An antibody against this site on the Paenarthrobacter ribosome modulation factor had a mixed chemical problem to solve. Helices and loops presented acidic and basic side chains, nonpolar surface and exposed backbone, and covering a polar group is costly unless a partner replaces its water.

Target: MSPTLSNAEILRCQQEGYNAYLEGKQPRACPYKLGTPEGEAMGDAWFRGYAASKTDRAKANKASEQTGSQ

Starting antibody Fv: VH: EVQLVESGGGLVQPGGSLRLSCAASGFTISLYYIHWVRQAPGKGLEWLGEIFARYGTIDYADSVKGRFTISADTSKNTAYLQMNSLRAEDTAVYYCARSESSADEQGFNYWGQGTLVTVSS VL: DIQMTQSPSSLSASVGDRVTITCRASQDVYSYLAWYQQKPGKAPKLLIYSASNLHSGVPSRFSGSGSGTDFTLTISSLQPEDFATYYCQQYGSSTITFGQGTKVEIK

A model of the two together, with the target as the first chain:
Amino acid sequence: MSPTLSNAEILRCQQEGYNAYLEGKQPRACPYKLGTPEGEAMGDAWFRGYAASKTDRAKANKASEQTGSQ
Amino acid sequence: EVQLVESGGGLVQPGGSLRLSCAASGFTISLYYIHWVRQAPGKGLEWLGEIFARYGTIDYADSVKGRFTISADTSKNTAYLQMNSLRAEDTAVYYCARSESSADEQGFNYWGQGTLVTVSS
Amino acid sequence: DIQMTQSPSSLSASVGDRVTITCRASQDVYSYLAWYQQKPGKAPKLLIYSASNLHSGVPSRFSGSGSGTDFTLTISSLQPEDFATYYCQQYGSSTITFGQGTKVEIK
């Protein structure tokens, strides 16, 4: 049976990525090395969090910019 | 062995376009950052931009935004630098280089030998 | 962009000398700093990454130190093959920038 990251570990990596965007960090700040199943799972989770944070901020910015025409 | 080979350099007129290739062997290009760096004759190194194909991230130096485009074709294990609206100051040796995905190991550990671009009328 | 300023721009040294090159960043780059060696007509070679980590195959006479904005490359006992130009590079922000270079010449 191949090693599997726990749900808590995946969520931790995802939260790290989410917070990295809020802190103004670039994608290059990802701490995870690809090339192993564990590293790819952690890297993928981190980038999912990063992308979600970016989307959330874009939605918040768009909402604050809109006037009554929307 | 890990190898990067640039190609596509040559002489081009101001305002012209040129596409450089960075052919990678010994590793899968999408698992690493691929960078473009140039060096004008007798001058220092200037980073132009990077691509990380697995996650679709691309960034550019301010000096070349809007004129240069970085892309990759993972099926050919090759990265590209499309250069448009070329100017005399773009004359340089152009390198591609690889760095690790991890922030803690992101030195450019492999470089190609470079390809010369000369922009002259 | 984060400006990287190297000192000195050039230096002359003899085989066996201890050589120190400094690099100053205009903003905090934490430990995201690398050093490269370049000889004429050749691509740069990575010496140090993450401010102080020696790249595989690099002789132990090379060392790096510093964090934040002030960084140092040291060659403890200069060898004939060490006459080259050295560049620092930050990768701690959205853009990557190099120092202007330090040429190390034979005295």

All structures and binding outcomes here were predicted by computation, and none was measured. Numbering is sequential along each chain; antibody residues are marked VH or VL, and unmarked residues are the target's.

Initially, VH Glu50 paired with Arg28, VH Arg54 with Glu40 and Asp44, and VH Glu105 with Lys33, while CDR-H3 followed the target loop from Cys30 to Leu34. Each mutant was made from, and compared with, the best design so far, called the reference.

## Mutant 1

VH p.Tyr55Arg, p.Ser101Asn and p.Ser102Arg made a much poorer predicted binder. In CDR-H2, VH Tyr55 had lain against Leu34 and Phe47 and hydrogen-bonded to Asp44, while the CDR-H3 serines had bonded to the target loop's backbone. The mutant could not be placed reliably, so its contacts remained unknown.

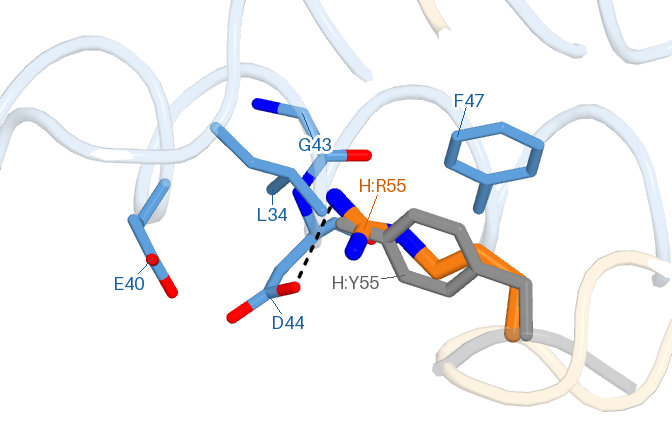
VH p.Tyr55Arg near Leu34, Asp44 and Phe47, with the old side chain gray, the new orange and target residues blue. Each close-up shows one of several predicted models, with close polar atoms joined by dashes; some don't hold up in repeat predictions, and the text doesn't count them.

## Mutant 2

Pairing VH p.Tyr33Phe with VL p.Ser93Gly gave a poorer predicted binder. Without its hydroxyl, the CDR-H1 ring still touched Arg28 and also reached Pro27. The CDR-L3 glycine kept serine's backbone hydrogen bond to Arg28. These contacts did not explain the decline.

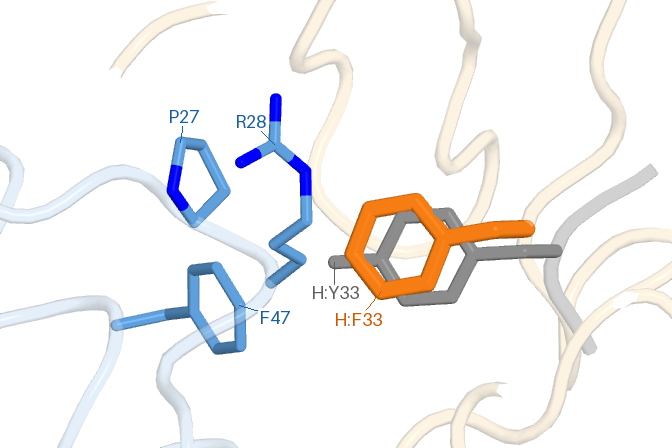
VH p.Tyr33Phe beside Pro27, Arg28 and Phe47.

## Mutant 3

With VH p.Ser101Glu, VH p.Ser102Tyr and VL p.Ser94Trp, the antibody became a far poorer predicted binder. The VH serines had hydrogen-bonded to the target loop, and VL Ser94 had contacted Gln26 and Arg28. No dependable model emerged, although crowding along the loop was a plausible cause.

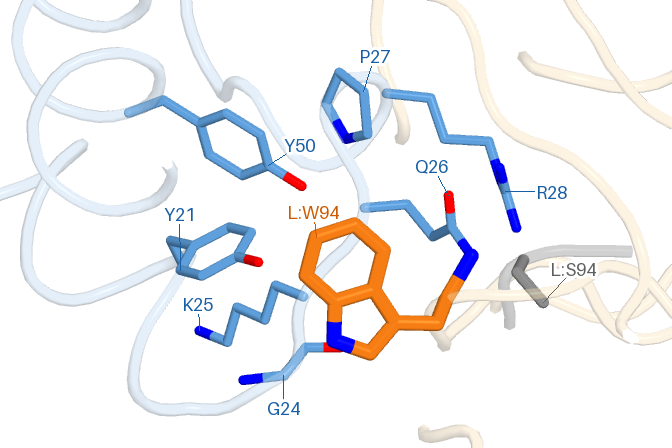
VL p.Ser94Trp near Gln26, Pro27 and Arg28.

## Mutant 4

VH p.Tyr55Met, p.Glu100Tyr and p.Ser102Leu yielded a much poorer predicted binder. VH Glu100 had only grazed Lys33, but the other changes removed hydroxyls that had bonded to Asp44 and the Pro31 backbone. The new arrangement was uncertain, and no single change could be blamed.

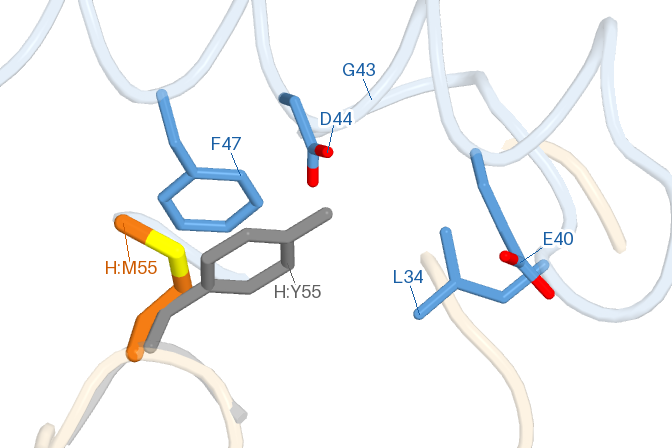
VH p.Tyr55Met overlaid on the reference pose near Leu34, Asp44 and Phe47.

## Mutant 5

Combining VH p.Tyr33Phe and p.Thr57Met produced a poorer predicted binder. Phenylalanine again added Pro27, and in CDR-H2 methionine extended threonine's Pro27 contact to Phe47 and Tyr50. However, VH Arg54 lost its Asp44 salt bridge, and VH Tyr55 and VH Ser101 lost hydrogen bonds to the Asp44 and Tyr32 backbones, respectively. Those losses may have outweighed the extra packing.

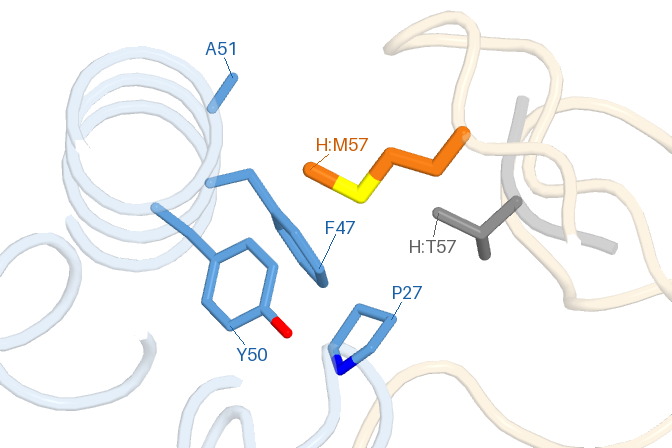
VH p.Thr57Met among Pro27, Phe47, Tyr50 and Ala51.

## Mutant 6

VH p.Thr57Met with p.Ser102Ala made a better predicted binder, which became the reference. Methionine added Phe47 to the Pro27 contact, this time without the neighbouring polar losses. Alanine stayed against Lys33 but gave up serine's hydrogen bond to the Pro31 backbone. Better nonpolar coverage probably helped, though neither change was tested alone.

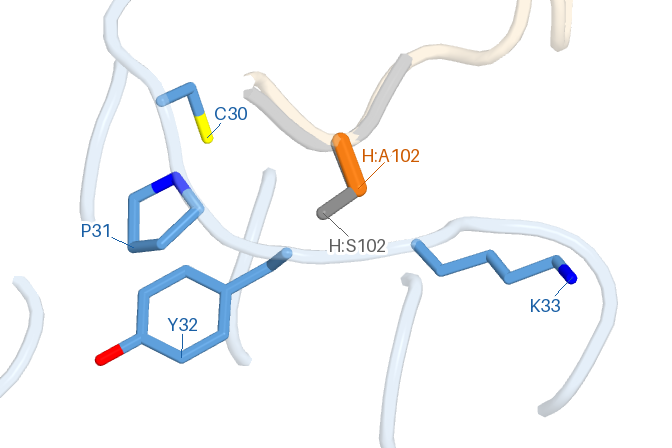
VH p.Ser102Ala beside Pro31, Tyr32 and Lys33.

## Mutant 7

Introducing VH p.Ser101Gly and p.Ala102Ser left a far poorer predicted binder. Glycine merely brushed Cys30, losing the Leu34 packing and the bonds to the Tyr32 and Leu34 backbones. The restored VH Ser102 touched Lys33 without recovering its Pro31 bond. Leaving that backbone unpartnered was probably costly.

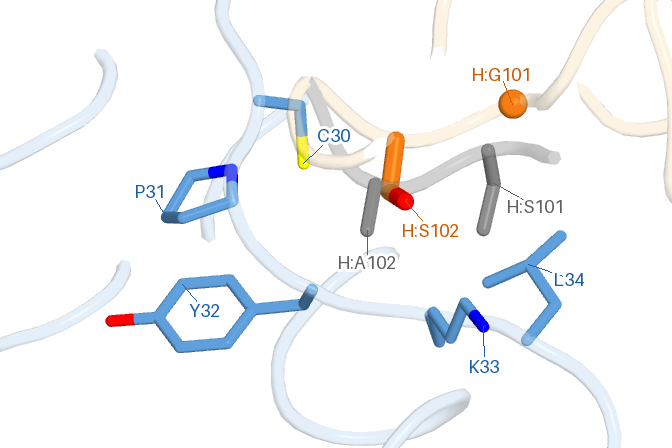
VH p.Ser101Gly and p.Ala102Ser along the loop from Cys30 to Leu34.

## Mutant 8

The mutant carrying VH p.Leu31Asn, p.Tyr33Phe and p.Asp104Gly was a much poorer predicted binder. In CDR-H1, asparagine largely lost leucine's contact with Leu34, while phenylalanine added Pro27 and Phe47. VH position 104 had no consistent target contact before or after. Elsewhere, a salt bridge formed between VH Asp59 and Lys54, but apparently could not offset the losses, which included bonds to the Asp44 and Tyr32 backbones.

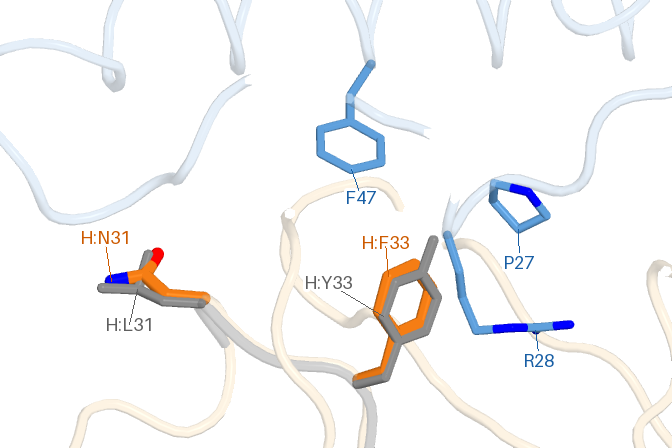
VH p.Tyr33Phe and p.Leu31Asn with Pro27, Arg28 and Phe47, the reference overlaid on the new pose.

## Mutant 9

Together, VH p.Tyr33Phe, VH p.Phe52Ile and VL p.Gly92Leu gave a better predicted binder and were carried forward. Phenylalanine covered Pro27 as well as Arg28. Isoleucine only skimmed Leu34, where the old ring had met Leu34 and Phe47. Leucine lost glycine's backbone bond to Gln26 and scarcely reached Arg28.

The benefit may have been indirect, since VH Met57 now also reached Tyr50 and Ala51, and VH Glu50 settled against Arg28. Having appeared in earlier setbacks, VH Phe33 could not take the credit alone.

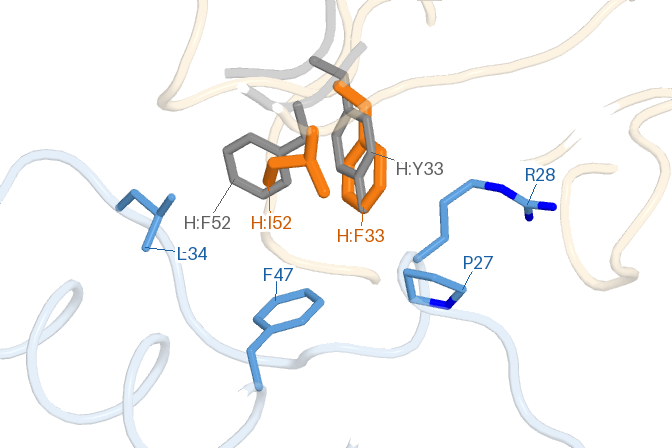
VH p.Tyr33Phe and p.Phe52Ile near Pro27, Arg28, Leu34 and Phe47.

## Mutant 10

VH p.Met57Phe and p.Glu100Asp resulted in a poorer predicted binder. Phenylalanine met the same residues as methionine. Aspartate turned a marginal Lys33 contact into a salt bridge, while VH Glu105 stopped packing there. The contacts offered no clear cause, though a rigid ring may have fitted less well than flexible methionine.

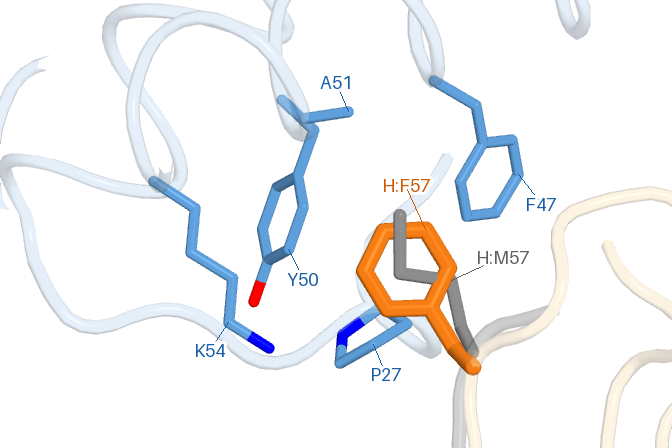
VH p.Met57Phe among Pro27, Phe47, Tyr50 and Ala51.

## Mutant 11

After VH p.Leu31Asn and p.Ala102Ser, the antibody was a far poorer predicted binder. Asparagine still touched Leu34, and serine kept Lys33 while regaining the Pro31 backbone bond, so lost contacts were not the explanation. Perhaps these polar groups cost more to strip of water than they repaid.

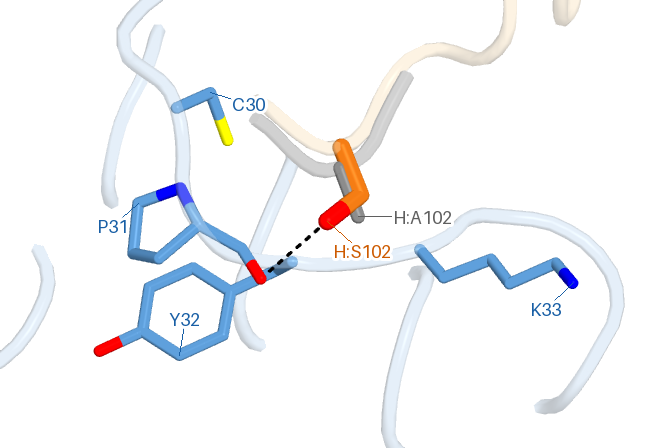
VH p.Ala102Ser beside Pro31, Tyr32 and Lys33.

## Mutant 12

VH p.Phe33Leu plus VL p.Tyr91Ala made a poorer predicted binder. Leucine kept Arg28 but lost Pro27, although VH Ile52 picked up Pro27 and Phe47. Alanine preserved tyrosine's backbone bond to Arg28. A flat ring at VH position 33 may have suited the proline and arginine better than a branched chain.

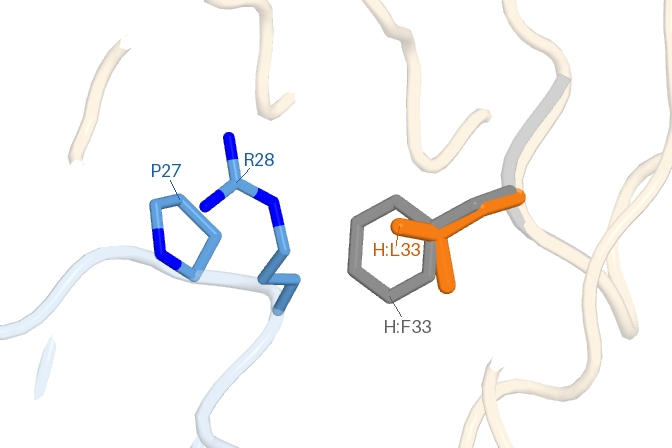
VH p.Phe33Leu next to Pro27 and Arg28.

## Mutant 13

From VH p.Ser101Thr and VL p.Ile96Ser came a poorer predicted binder. Threonine reproduced serine's contacts with Tyr32 and Leu34, whereas the new VL serine hardly reached Arg28, against which isoleucine had rested. Lost packing around the arginine seemed the likelier cause.

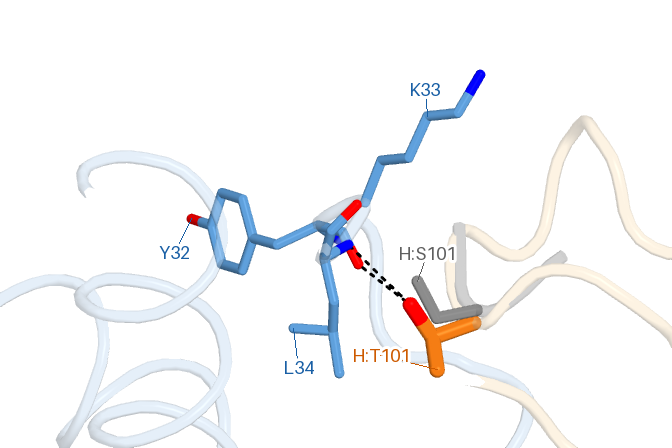
VH p.Ser101Thr beside Tyr32, Lys33 and Leu34.

## Mutant 14

VH p.Tyr55Met, p.Met57Phe and p.Ala102Leu produced a much poorer predicted binder. The changes removed tyrosine's hydrogen bonding to Asp44 and enlarged the residues facing Phe47 and Lys33 at VH positions 57 and 102. The modelled complex was too uncertain to show what replaced those contacts.

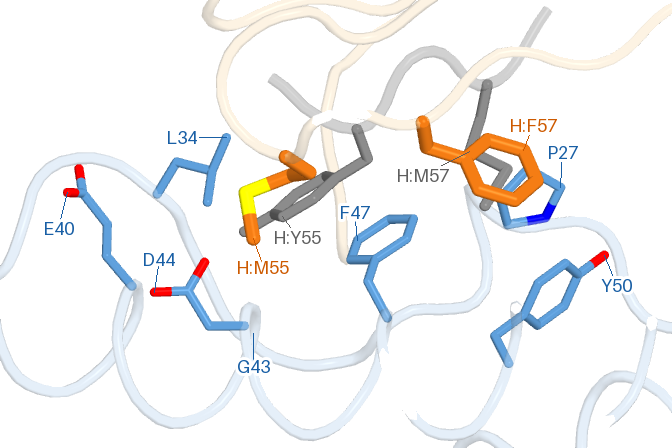
VH p.Tyr55Met and p.Met57Phe near Pro27, Leu34, Asp44 and Phe47.

## Mutant 15

With VH p.Tyr55Val and p.Glu105Arg, the result was a far poorer predicted binder. Valine retained only Phe47, losing Leu34, Gly43 and Asp44. Arginine found no lasting partner where glutamate had formed a salt bridge with Lys33, consistent with repulsion between like charges.

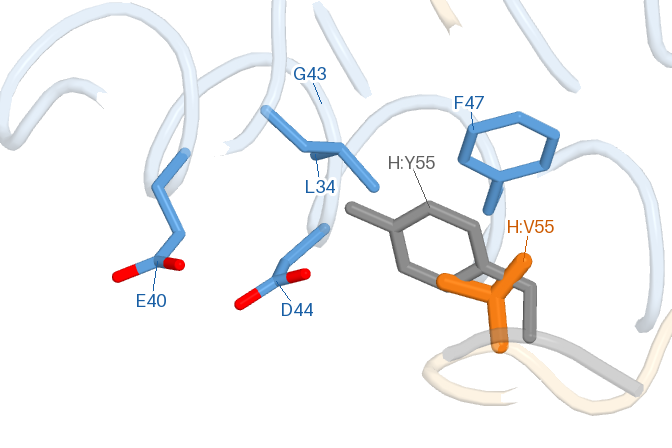
VH p.Tyr55Val near Leu34, Gly43, Asp44 and Phe47.

## Mutant 16

VL p.Tyr91Met and p.Ser94Tyr yielded a better predicted binder, the new reference. Methionine kept the backbone bond to Arg28. The incoming tyrosine lay against Gln26 as serine had, but lacked serine's backbone bond to Arg28. The contacts left the improvement unexplained.

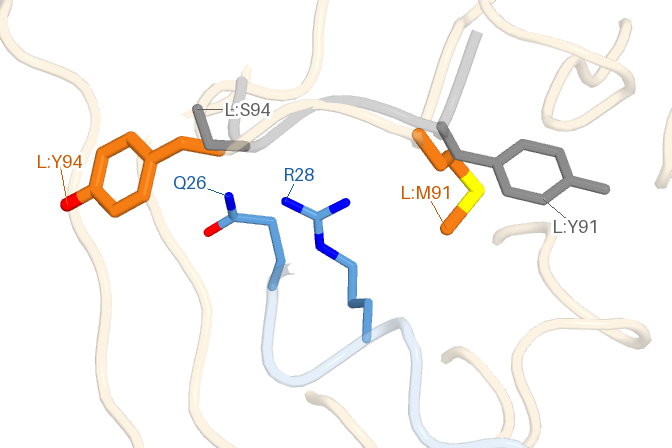
VL p.Tyr91Met and p.Ser94Tyr beside Gln26 and Arg28.

## What the predictions favored

Mutant 16 was the best overall, a far better predicted binder than the start, with a confidently modelled interface. It carried VH p.Tyr33Phe, p.Phe52Ile, p.Thr57Met and p.Ser102Ala, with VL p.Tyr91Met, p.Gly92Leu and p.Ser94Tyr.

Final Fv: VH: EVQLVESGGGLVQPGGSLRLSCAASGFTISLYFIHWVRQAPGKGLEWLGEIIARYGMIDYADSVKGRFTISADTSKNTAYLQMNSLRAEDTAVYYCARSESAADEQGFNYWGQGTLVTVSS VL: DIQMTQSPSSLSASVGDRVTITCRASQDVYSYLAWYQQKPGKAPKLLIYSASNLHSGVPSRFSGSGSGTDFTLTISSLQPEDFATYYCQQMLSYTITFGQGTKVEIK

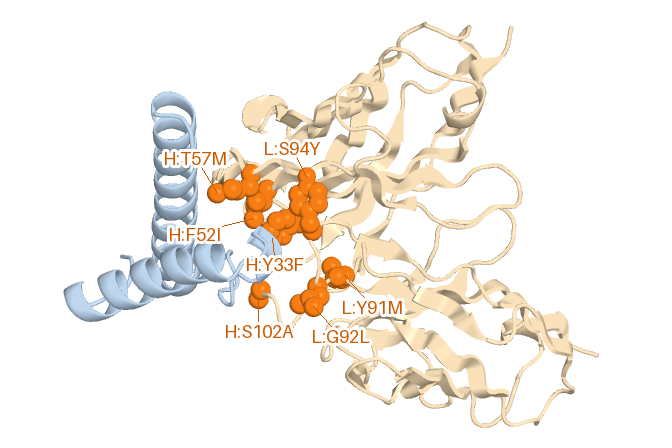
The final complex, with the target pale blue, the antibody pale orange and changed side chains as orange spheres.

Because changes always came in groups, preferences at single positions remained inferences. The predictions favored enclosing Arg28 with an acid at VH 50, a ring at VH 33, a nonpolar side chain at VL 96 and hydrogen bonds from the CDR-L3 backbone. Flexible methionine at VH 57 suited the patch formed by Pro27, Phe47, Tyr50 and Ala51, while tyrosine at VH 55 combined packing with hydrogen bonding to Asp44.

Along the target loop, they favored leucine at VH 31 against Leu34, a small hydroxyl-bearing residue at VH 101 for the backbone, and alanine at VH 102. Complementary charges persisted, with VH Glu105 facing Lys33 and VH Arg54 facing Glu40 and Asp44. The predictions disfavored combinations that replaced VH Tyr55, put bulk at VH 101 or 102, made VH 31 polar or reversed the charge at VH 105.